# Mutating a minibinder against a Hymenobacter DUF5103 protein

The starting design was a 64-residue minibinder with three helices and an acidic tail, set against a DUF5103 domain-containing protein from Hymenobacter.

Target sequence: MKNLLLTLVMAALSLTSFGQKIAAKKNLITVDKQPYASIEYDGVDTYYVSSPQNERLFVVKWLYFNDPAAASATNAGGATSYLQFIFPGSHTLVETATPAPSFTAFPLILARQIYTARLLKNGALDSQAVADFASINGLLYSARRQALDRPIVVPVGSGY

Starting binder: MRELTDKEIKKIKKAAYGTSARAFAFYLIMAGYSPEDIAVYMAAYIKLKEKGIDEFFDDDDDDE

Computed backbone of the complex, before any changes:
């Protein structure tokens, strides 16, 4: 029962990802030529997601830190990035990995992620989809950053 | 530094829209580009940003 439900959800998400054409003209995002969202970039790290009628819905930040566990031959410093979704009405934060590198403009990549998670319905946030998105993804990057920033606690009586 | 092909410049133009210098460099690192190629790509990115190329983006995603 639980495995069947998870399988159906994964299959449905896969089907909705195929064949849909996401396009941009300036800030306007369309899906199959229908207005879907507006994504405005602040020139630094913040993407403002609005309805096609320019009503602000949520914000996405592209954030960075260095994680020694991510170090490799081509990434010696362990450079790590993630997306932080900020849903203002519920004070909900959700964090995801940055999508795989591509030469597609990032607002289109972000629009694909928003569409795949079904965050928008009829030009508005879908509260159940936001809750599901938060449940699936959580806040793992903020938790990791906090763990890396904490002082090393010496187990023998040092006090710091 | 090597010269970039027209195809590479077109790709950089697409990627520059809505993408900071830090984000673009991060993508090149994660895609496994050599430090030399990263330097060449970043120089081209900066030149395109100085011309305001990210202000006139009209494109779509592929479903590949």
């Amino acid at each position: 029962m639980k495995n069947l439900l998870l399988t159906l959800v994964m299959a449905a998400l896969s089907l909705t990802s195929f064949g849909q054409k996401i396009a941009a003209k300036k800030n306007l995002i369309t899906v199959d030529k229908q207005p879907y969202a507006s994504i405005e970039y602040d020139g630094v790290d913040t993407y403002y997601v609005s309805s096609p009628q320019n009503e602000r819905l949520f914000v996405v930040k592209w954030l960075y830190f260095n994680d020694p566990a991510a170090a490799s031959a081509t990434n010696a410093g362990g450079a790590t990035s993630y997306l932080q979704f900020i849903f203002p009405g519920s004070h909900t934060l959700v964090e995801t990995a940055t999508p795989a590198p591509s030469f597609t403009a990032f607002p289109l990549i972000l629009a694909r992620q928003i569409y795949t998670a079904r965050l928008l319905k009829n030009g508005a946030l879908d509260s159940q989809a936001v809750a599901d998105f938060a449940s699936i993804n959580g806040l793992l990057y903020s938790a990791r950053r906090q763990a890396l920033d904490r002082p090393i606690v010496v187990p023998v009586g040092s006090g710091y | 530094m090597r010269e970039l092909t027209d195809k590479e410049i077109k790709k950089i133009k697409k990627a520059a829209y809505g993408t900071s210098a830090r984000a673009f460099a991060f993508y090149l690192i994660m895609a496994g580009y050599s430090p030399e190629d990263i330097a060449v790509y970043m120089a081209a990115y900066i030149k395109l940003k100085e011309k305001g190329i990210d202000e006139f983006f009209d494109d779509d995603d592929d479903d590949e």

Nothing was tested at the bench: all structures and effects on binding here are a model's predictions.

The binder's K11, A15, F24, Y33 and Y41 gathered around F103, in a target loop. Its second helix laid R22, A23, F26 and Y27 across the target's W62 and Y64. Binder Y17 rested on target A105 and P107, and the tail formed salt bridges with target K21 and R112.

Each mutant was built on, and compared with, the best design so far, called the working design. Substitutions always refer to the binder.

## 1. R22E/I29V

When R22E/I29V was made, the binder was predicted to bind much worse. In helix 2, glutamate still lay against target Y64 but reversed the charge there, while the shorter valine only grazed N75, which isoleucine had packed against. Either change could have been responsible.

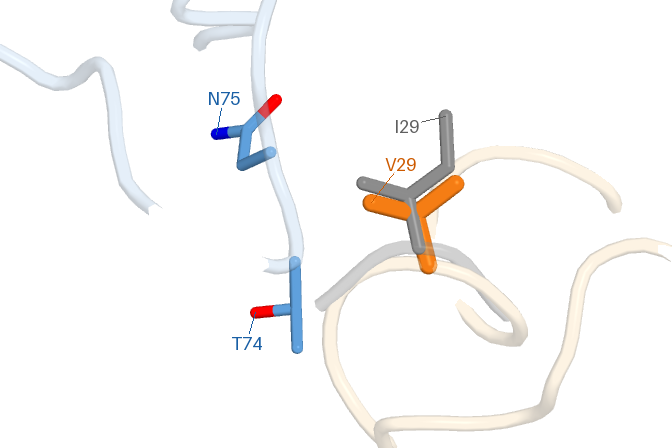
I29V beside target T74 and N75, with the old side chain gray, the new one orange and target residues blue. The close-ups each come from a single predicted structure, whose polar contacts are dashed; the description keeps to bonds found in a majority of the models.

## 2. D58E

Variant D58E showed essentially no change in computed affinity. Both acids merely brushed target A24 from the tail. Binder D62 picked up a salt bridge with target K21, to no evident benefit, and the starting design stayed in place.

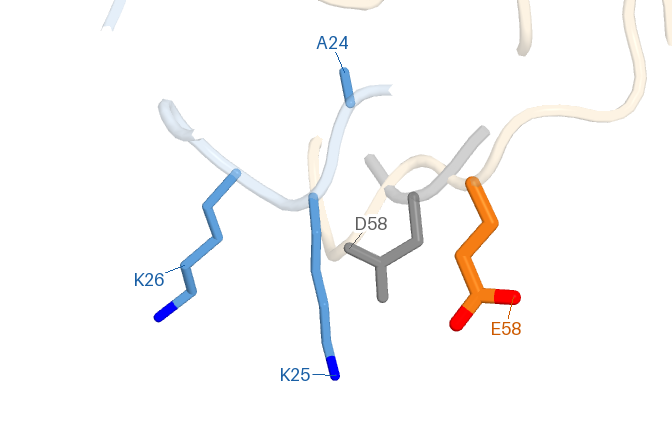
D58E with target A24, K25 and K26.

## 3. T19V/R22D/F26Q

Compared with the working design, T19V/R22D/F26Q showed a large loss of predicted affinity. Valine gained packing on target W62 and F106, and aspartate hydrogen-bonded to Y64. Glutamine bonded to the target's T80 backbone but gave up the phenylalanine's packing on Y64 and S81. Binder A23 also lost its backbone hydrogen bond to Y64. The new polar contacts may have been poor compensation.

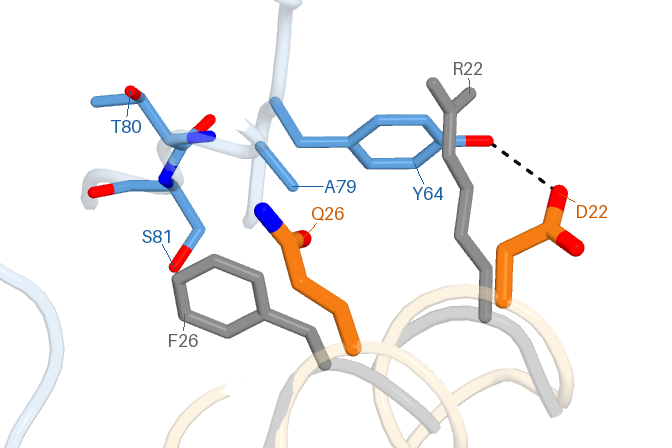
F26Q and R22D with target Y64, A79, T80 and S81.

## 4. R22E/Y33W/D63P

With R22E/Y33W/D63P installed, the model expected an inferior binder. Glutamate stayed on target Y64, tryptophan stayed on F103, and proline gave up only a glancing tail contact. The contacts explain little, though R22 had now been acidified in three unfavorable mutants.

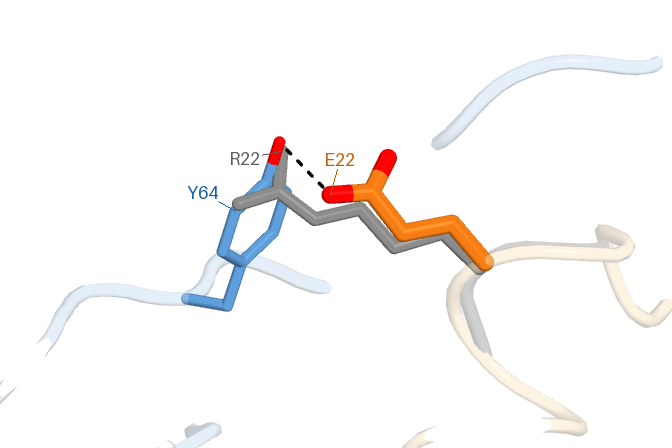
R22E against target Y64.

## 5. K14M/F57R/D58E

The K14M/F57R/D58E variant lost predicted affinity. Methionine skimmed the target's F103 loop as lysine had, arginine lost the phenylalanine's faint touches on K25 and L108, and glutamate settled on L108. Since D58E alone had been neutral, suspicion falls on the other two substitutions.

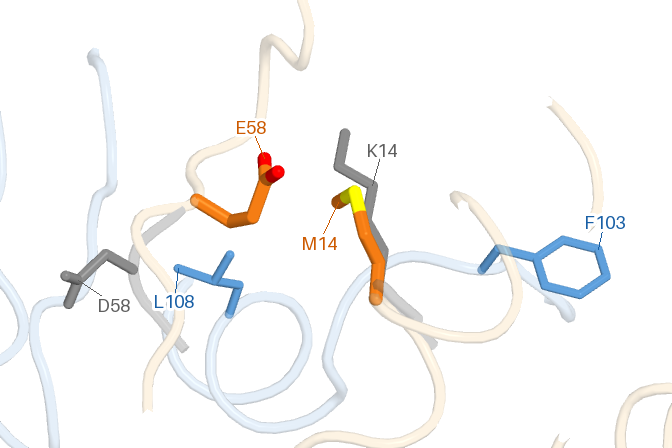
D58E and K14M near target F103 and L108, with the old binder laid onto the new pose.

## 6. A23V/F26A

When A23V/F26A was introduced, modelled binding became far worse, and the binder could not be placed reliably. Binder A23 had sat against target W62, and F26 had covered Y64 and A79 to S81. A branched valine may have crowded one spot while alanine emptied the other.

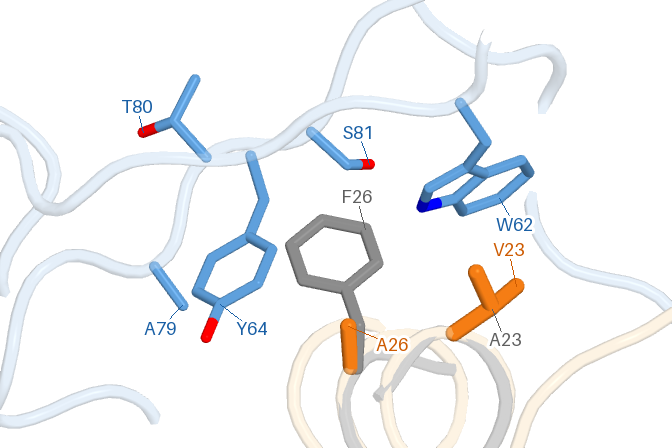
F26A and A23V with target W62, Y64, A79, T80 and S81.

## 7. K11R/A31K

Variant K11R/A31K brought a gain in predicted affinity and became the working design. Arginine kept position 11, in helix 1, on target F103, while lysine lost the alanine's contact with P101. The pose shifted: binder K14 reached F103 and A105, and Y17 reached A24, while A15 left F103 and F26 left Y64 and T80. Arginine's flat guanidinium group suits aromatic rings, but neither substitution was tested alone.

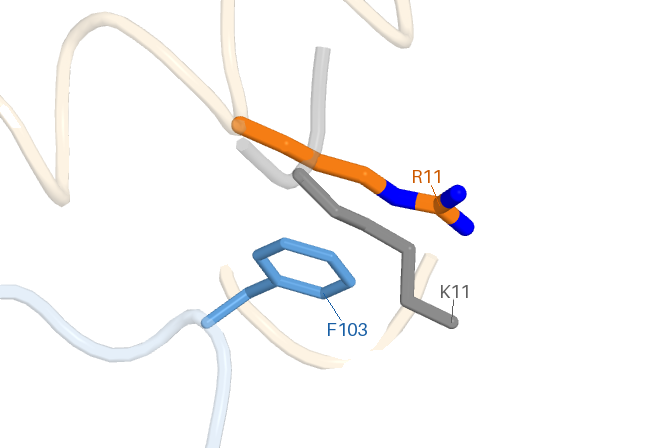
K11R against target F103.

## 8. Y27R

Relative to the working design, Y27R showed a steep drop in computed affinity. The helix 2 tyrosine had packed along target P101, S102 and F103. Arginine instead hydrogen-bonded to the backbone of S102 and T104, and binder K14 and Y17 lost their recently gained contacts. This site seems to prefer nonpolar packing to a charged group.

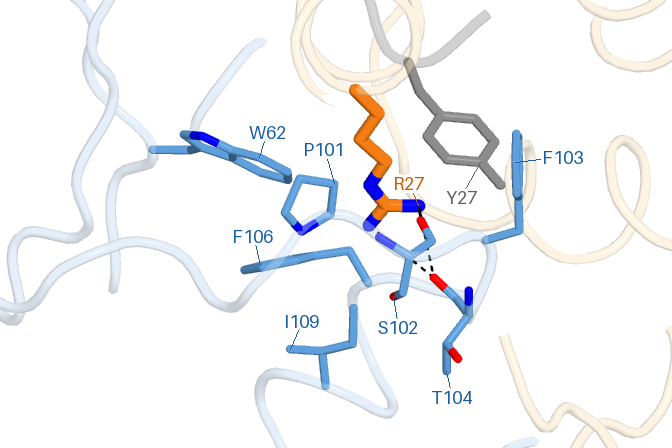
Y27R among target W62, P101 to T104, F106 and I109.

## 9. E55G

With E55G in place, the binder was expected to be far weaker. The glutamate had hardly touched target A24 and K25, yet on its removal binder Y17 and D54 lost their packing on K26, and K14 left F103. Glycine may have loosened the tail, or removed a useful charge near the target's lysines.

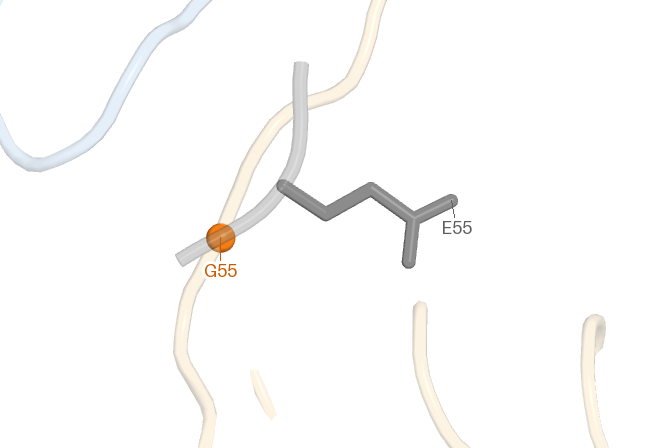
E55G, with no target residue close enough to be drawn.

## 10. K49R/I53K

The K49R/I53K variant lost much of its predicted affinity, and no trustworthy pose emerged. Binder K49, in helix 3, had hydrogen-bonded to the backbone of target G43, while I53 sat near K26. A new lysine there might repel the target's, though the two substitutions cannot be separated.

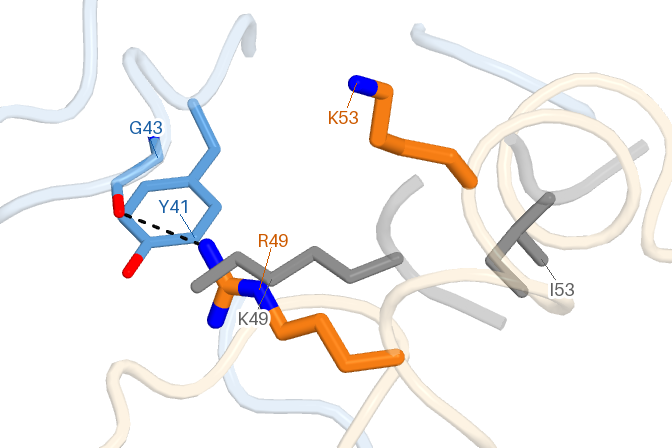
K49R and I53K with target Y41 and G43.

## 11. D59P

When D59P was made, the binder was predicted to bind worse. The aspartate had paired its backbone with target I22 and formed a salt bridge with R112. Proline, which has neither an amide hydrogen nor a charge, lost both and packed on A105 and L108 in a shifted pose. The polar anchor was probably worth more.

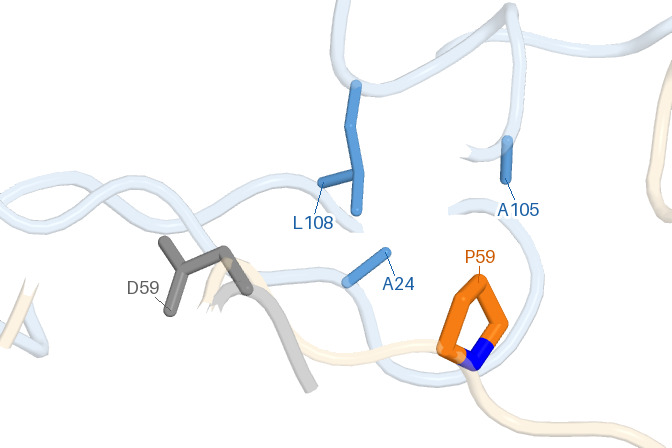
D59P with target A24, A105 and L108, with the old binder laid onto the new pose.

## 12. Y27M/F56E/D58T

Variant Y27M/F56E/D58T gave a gain in modelled affinity and was carried forward. Flexible, nonpolar methionine preserved the packing on target P101 to F103. In the tail, glutamate kept target A23 and added K25, a complementary charge, while threonine moved onto K21. Binder A15, K31 and Y33 closed on F103, although K14 left it and K49 released G43. The credit belongs to the three substitutions together.

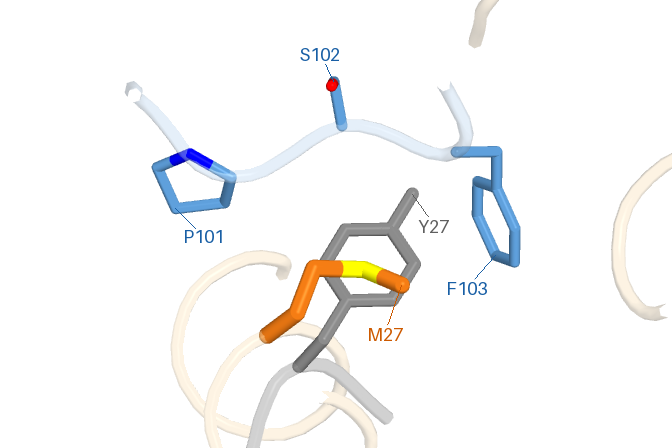
Y27M along target P101, S102 and F103.

## 13. Y17F

Compared with the working design, Y17F showed higher predicted affinity, and it too was kept. The ring stayed on target K26, A105 and P107, despite losing its contact with A24 and its hydrogen bond to the K26 backbone. Perhaps burying the hydroxyl had cost more than that bond returned.

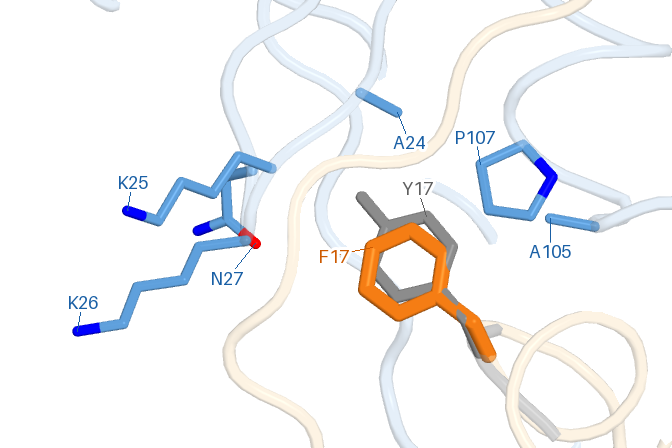
Y17F with target A24 to N27, A105 and P107.

## 14. D59E

With D59E installed, the model expected an equivalent binder, so aspartate stayed. Glutamate dropped a further hydrogen bond to target I22 but kept the backbone pairing and the R112 salt bridge. Those are the features proline had lost, which suggests they matter more than side-chain length.

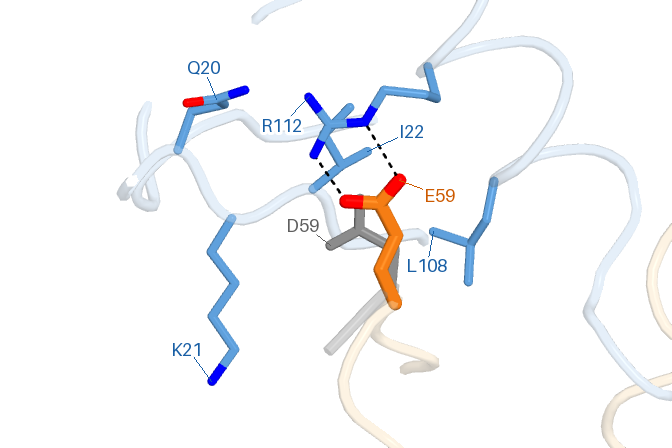
D59E with target Q20, K21, I22, L108 and R112.

## 15. K14R

The K14R variant kept about the same computed affinity and was not adopted. Arginine held on to target T104 and exchanged A105 for F103, apparently an even trade between long, basic side chains.

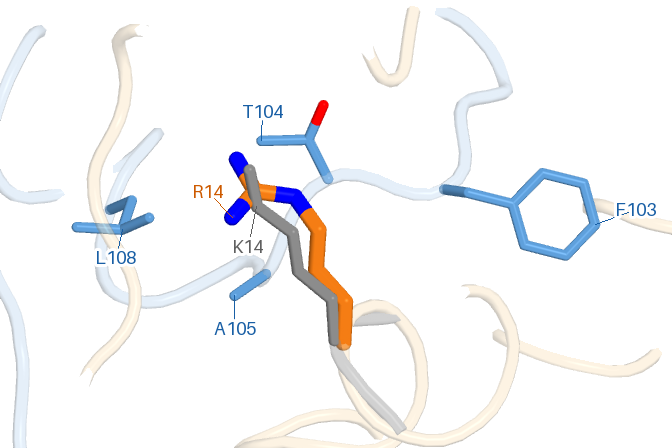
K14R with target F103, T104, A105 and L108.

## 16. F17K/R22S/E56Q

When F17K/R22S/E56Q was introduced, predicted binding weakened. Lysine barely reached target A105 and P107, where the ring had packed. Serine touched W62 and Y64, but binder A23 lost its hydrogen bond to Y64. Glutamine took over binder F57's backbone pairing with target A24 and lost the packing on A23 and K25. Losing the ring is a plausible cause among several.

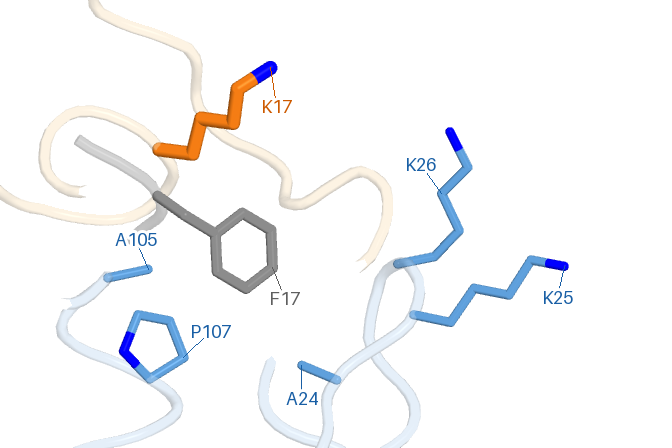
F17K with target A24, K25, K26, A105 and P107.

## 17. A15E/A23S/F57L

Variant A15E/A23S/F57L showed a large loss in expected affinity. Glutamate lay on target F103, serine hydrogen-bonded to W62 and Y64, and leucine kept the backbone pairing with A24. Binder F17, M30 and E56 each lost some packing. Putting polar groups against aromatic rings, where alanines had been, may have been costly.

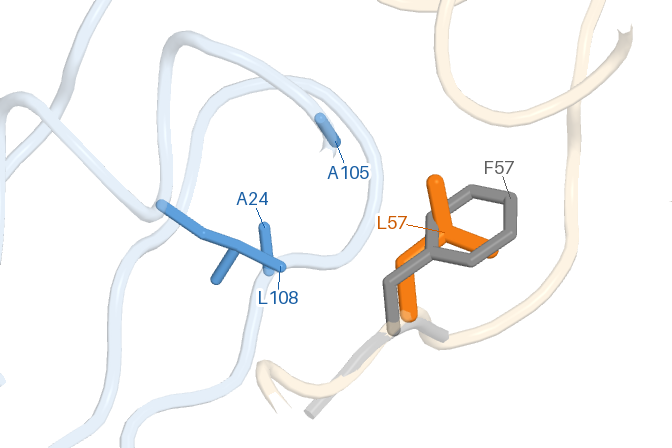
F57L with target A24, A105 and L108.

## 18. F26L/D54F/F57A

Relative to the working design, F26L/D54F/F57A showed a sharp fall in predicted affinity. Leucine packed on target Y64, A79 and S81, more than F26 was by then doing. However, position 54 lost target K26, and position 57 lost its backbone pairing with A24. The tail's loosened hold probably outweighed the added packing.

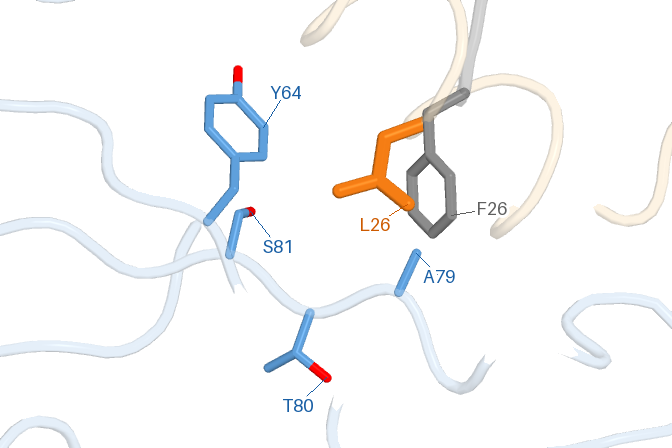
F26L with target Y64, A79, T80 and S81.

## What this target wants

The best design was mutant 13, carrying K11R/Y17F/Y27M/A31K/F56E/D58T. It was predicted to bind far better than the start, with a confidently modelled interface.

Final binder: MRELTDKEIKRIKKAAFGTSARAFAFMLIMKGYSPEDIAVYMAAYIKLKEKGIDEEFTDDDDDE

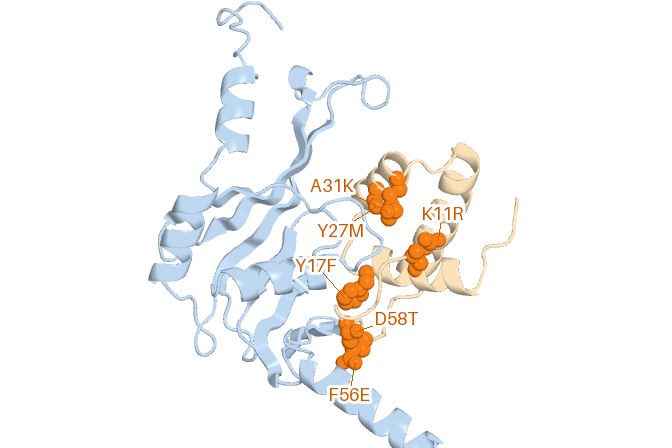
The whole final complex, with the target pale blue, the binder pale orange and side chains that differ from the start as orange spheres.

The predictions favor enclosing target F103, here with binder R11, A15, M27, L28, K31, Y33 and Y41. Position 27 suited methionine or tyrosine, but not arginine. Position 17 did best with a plain aromatic ring against target A105 and P107, and position 14 accepted lysine or arginine.

At target W62 and Y64, the predictions favor keeping binder R22, A23 and F26. Every mutant that replaced one did worse, though always alongside other substitutions. The same caveat applies to A15 and F57.

Along the target's lysine-rich stretch from K21 to K26, the predictions favor an acidic tail that pairs its backbone at positions 57 and 59, with either acid at 59 to meet target R112. They argue against glycine at 55, proline at 59 and, more tentatively, trading nonpolar packing for extra hydrogen bonds.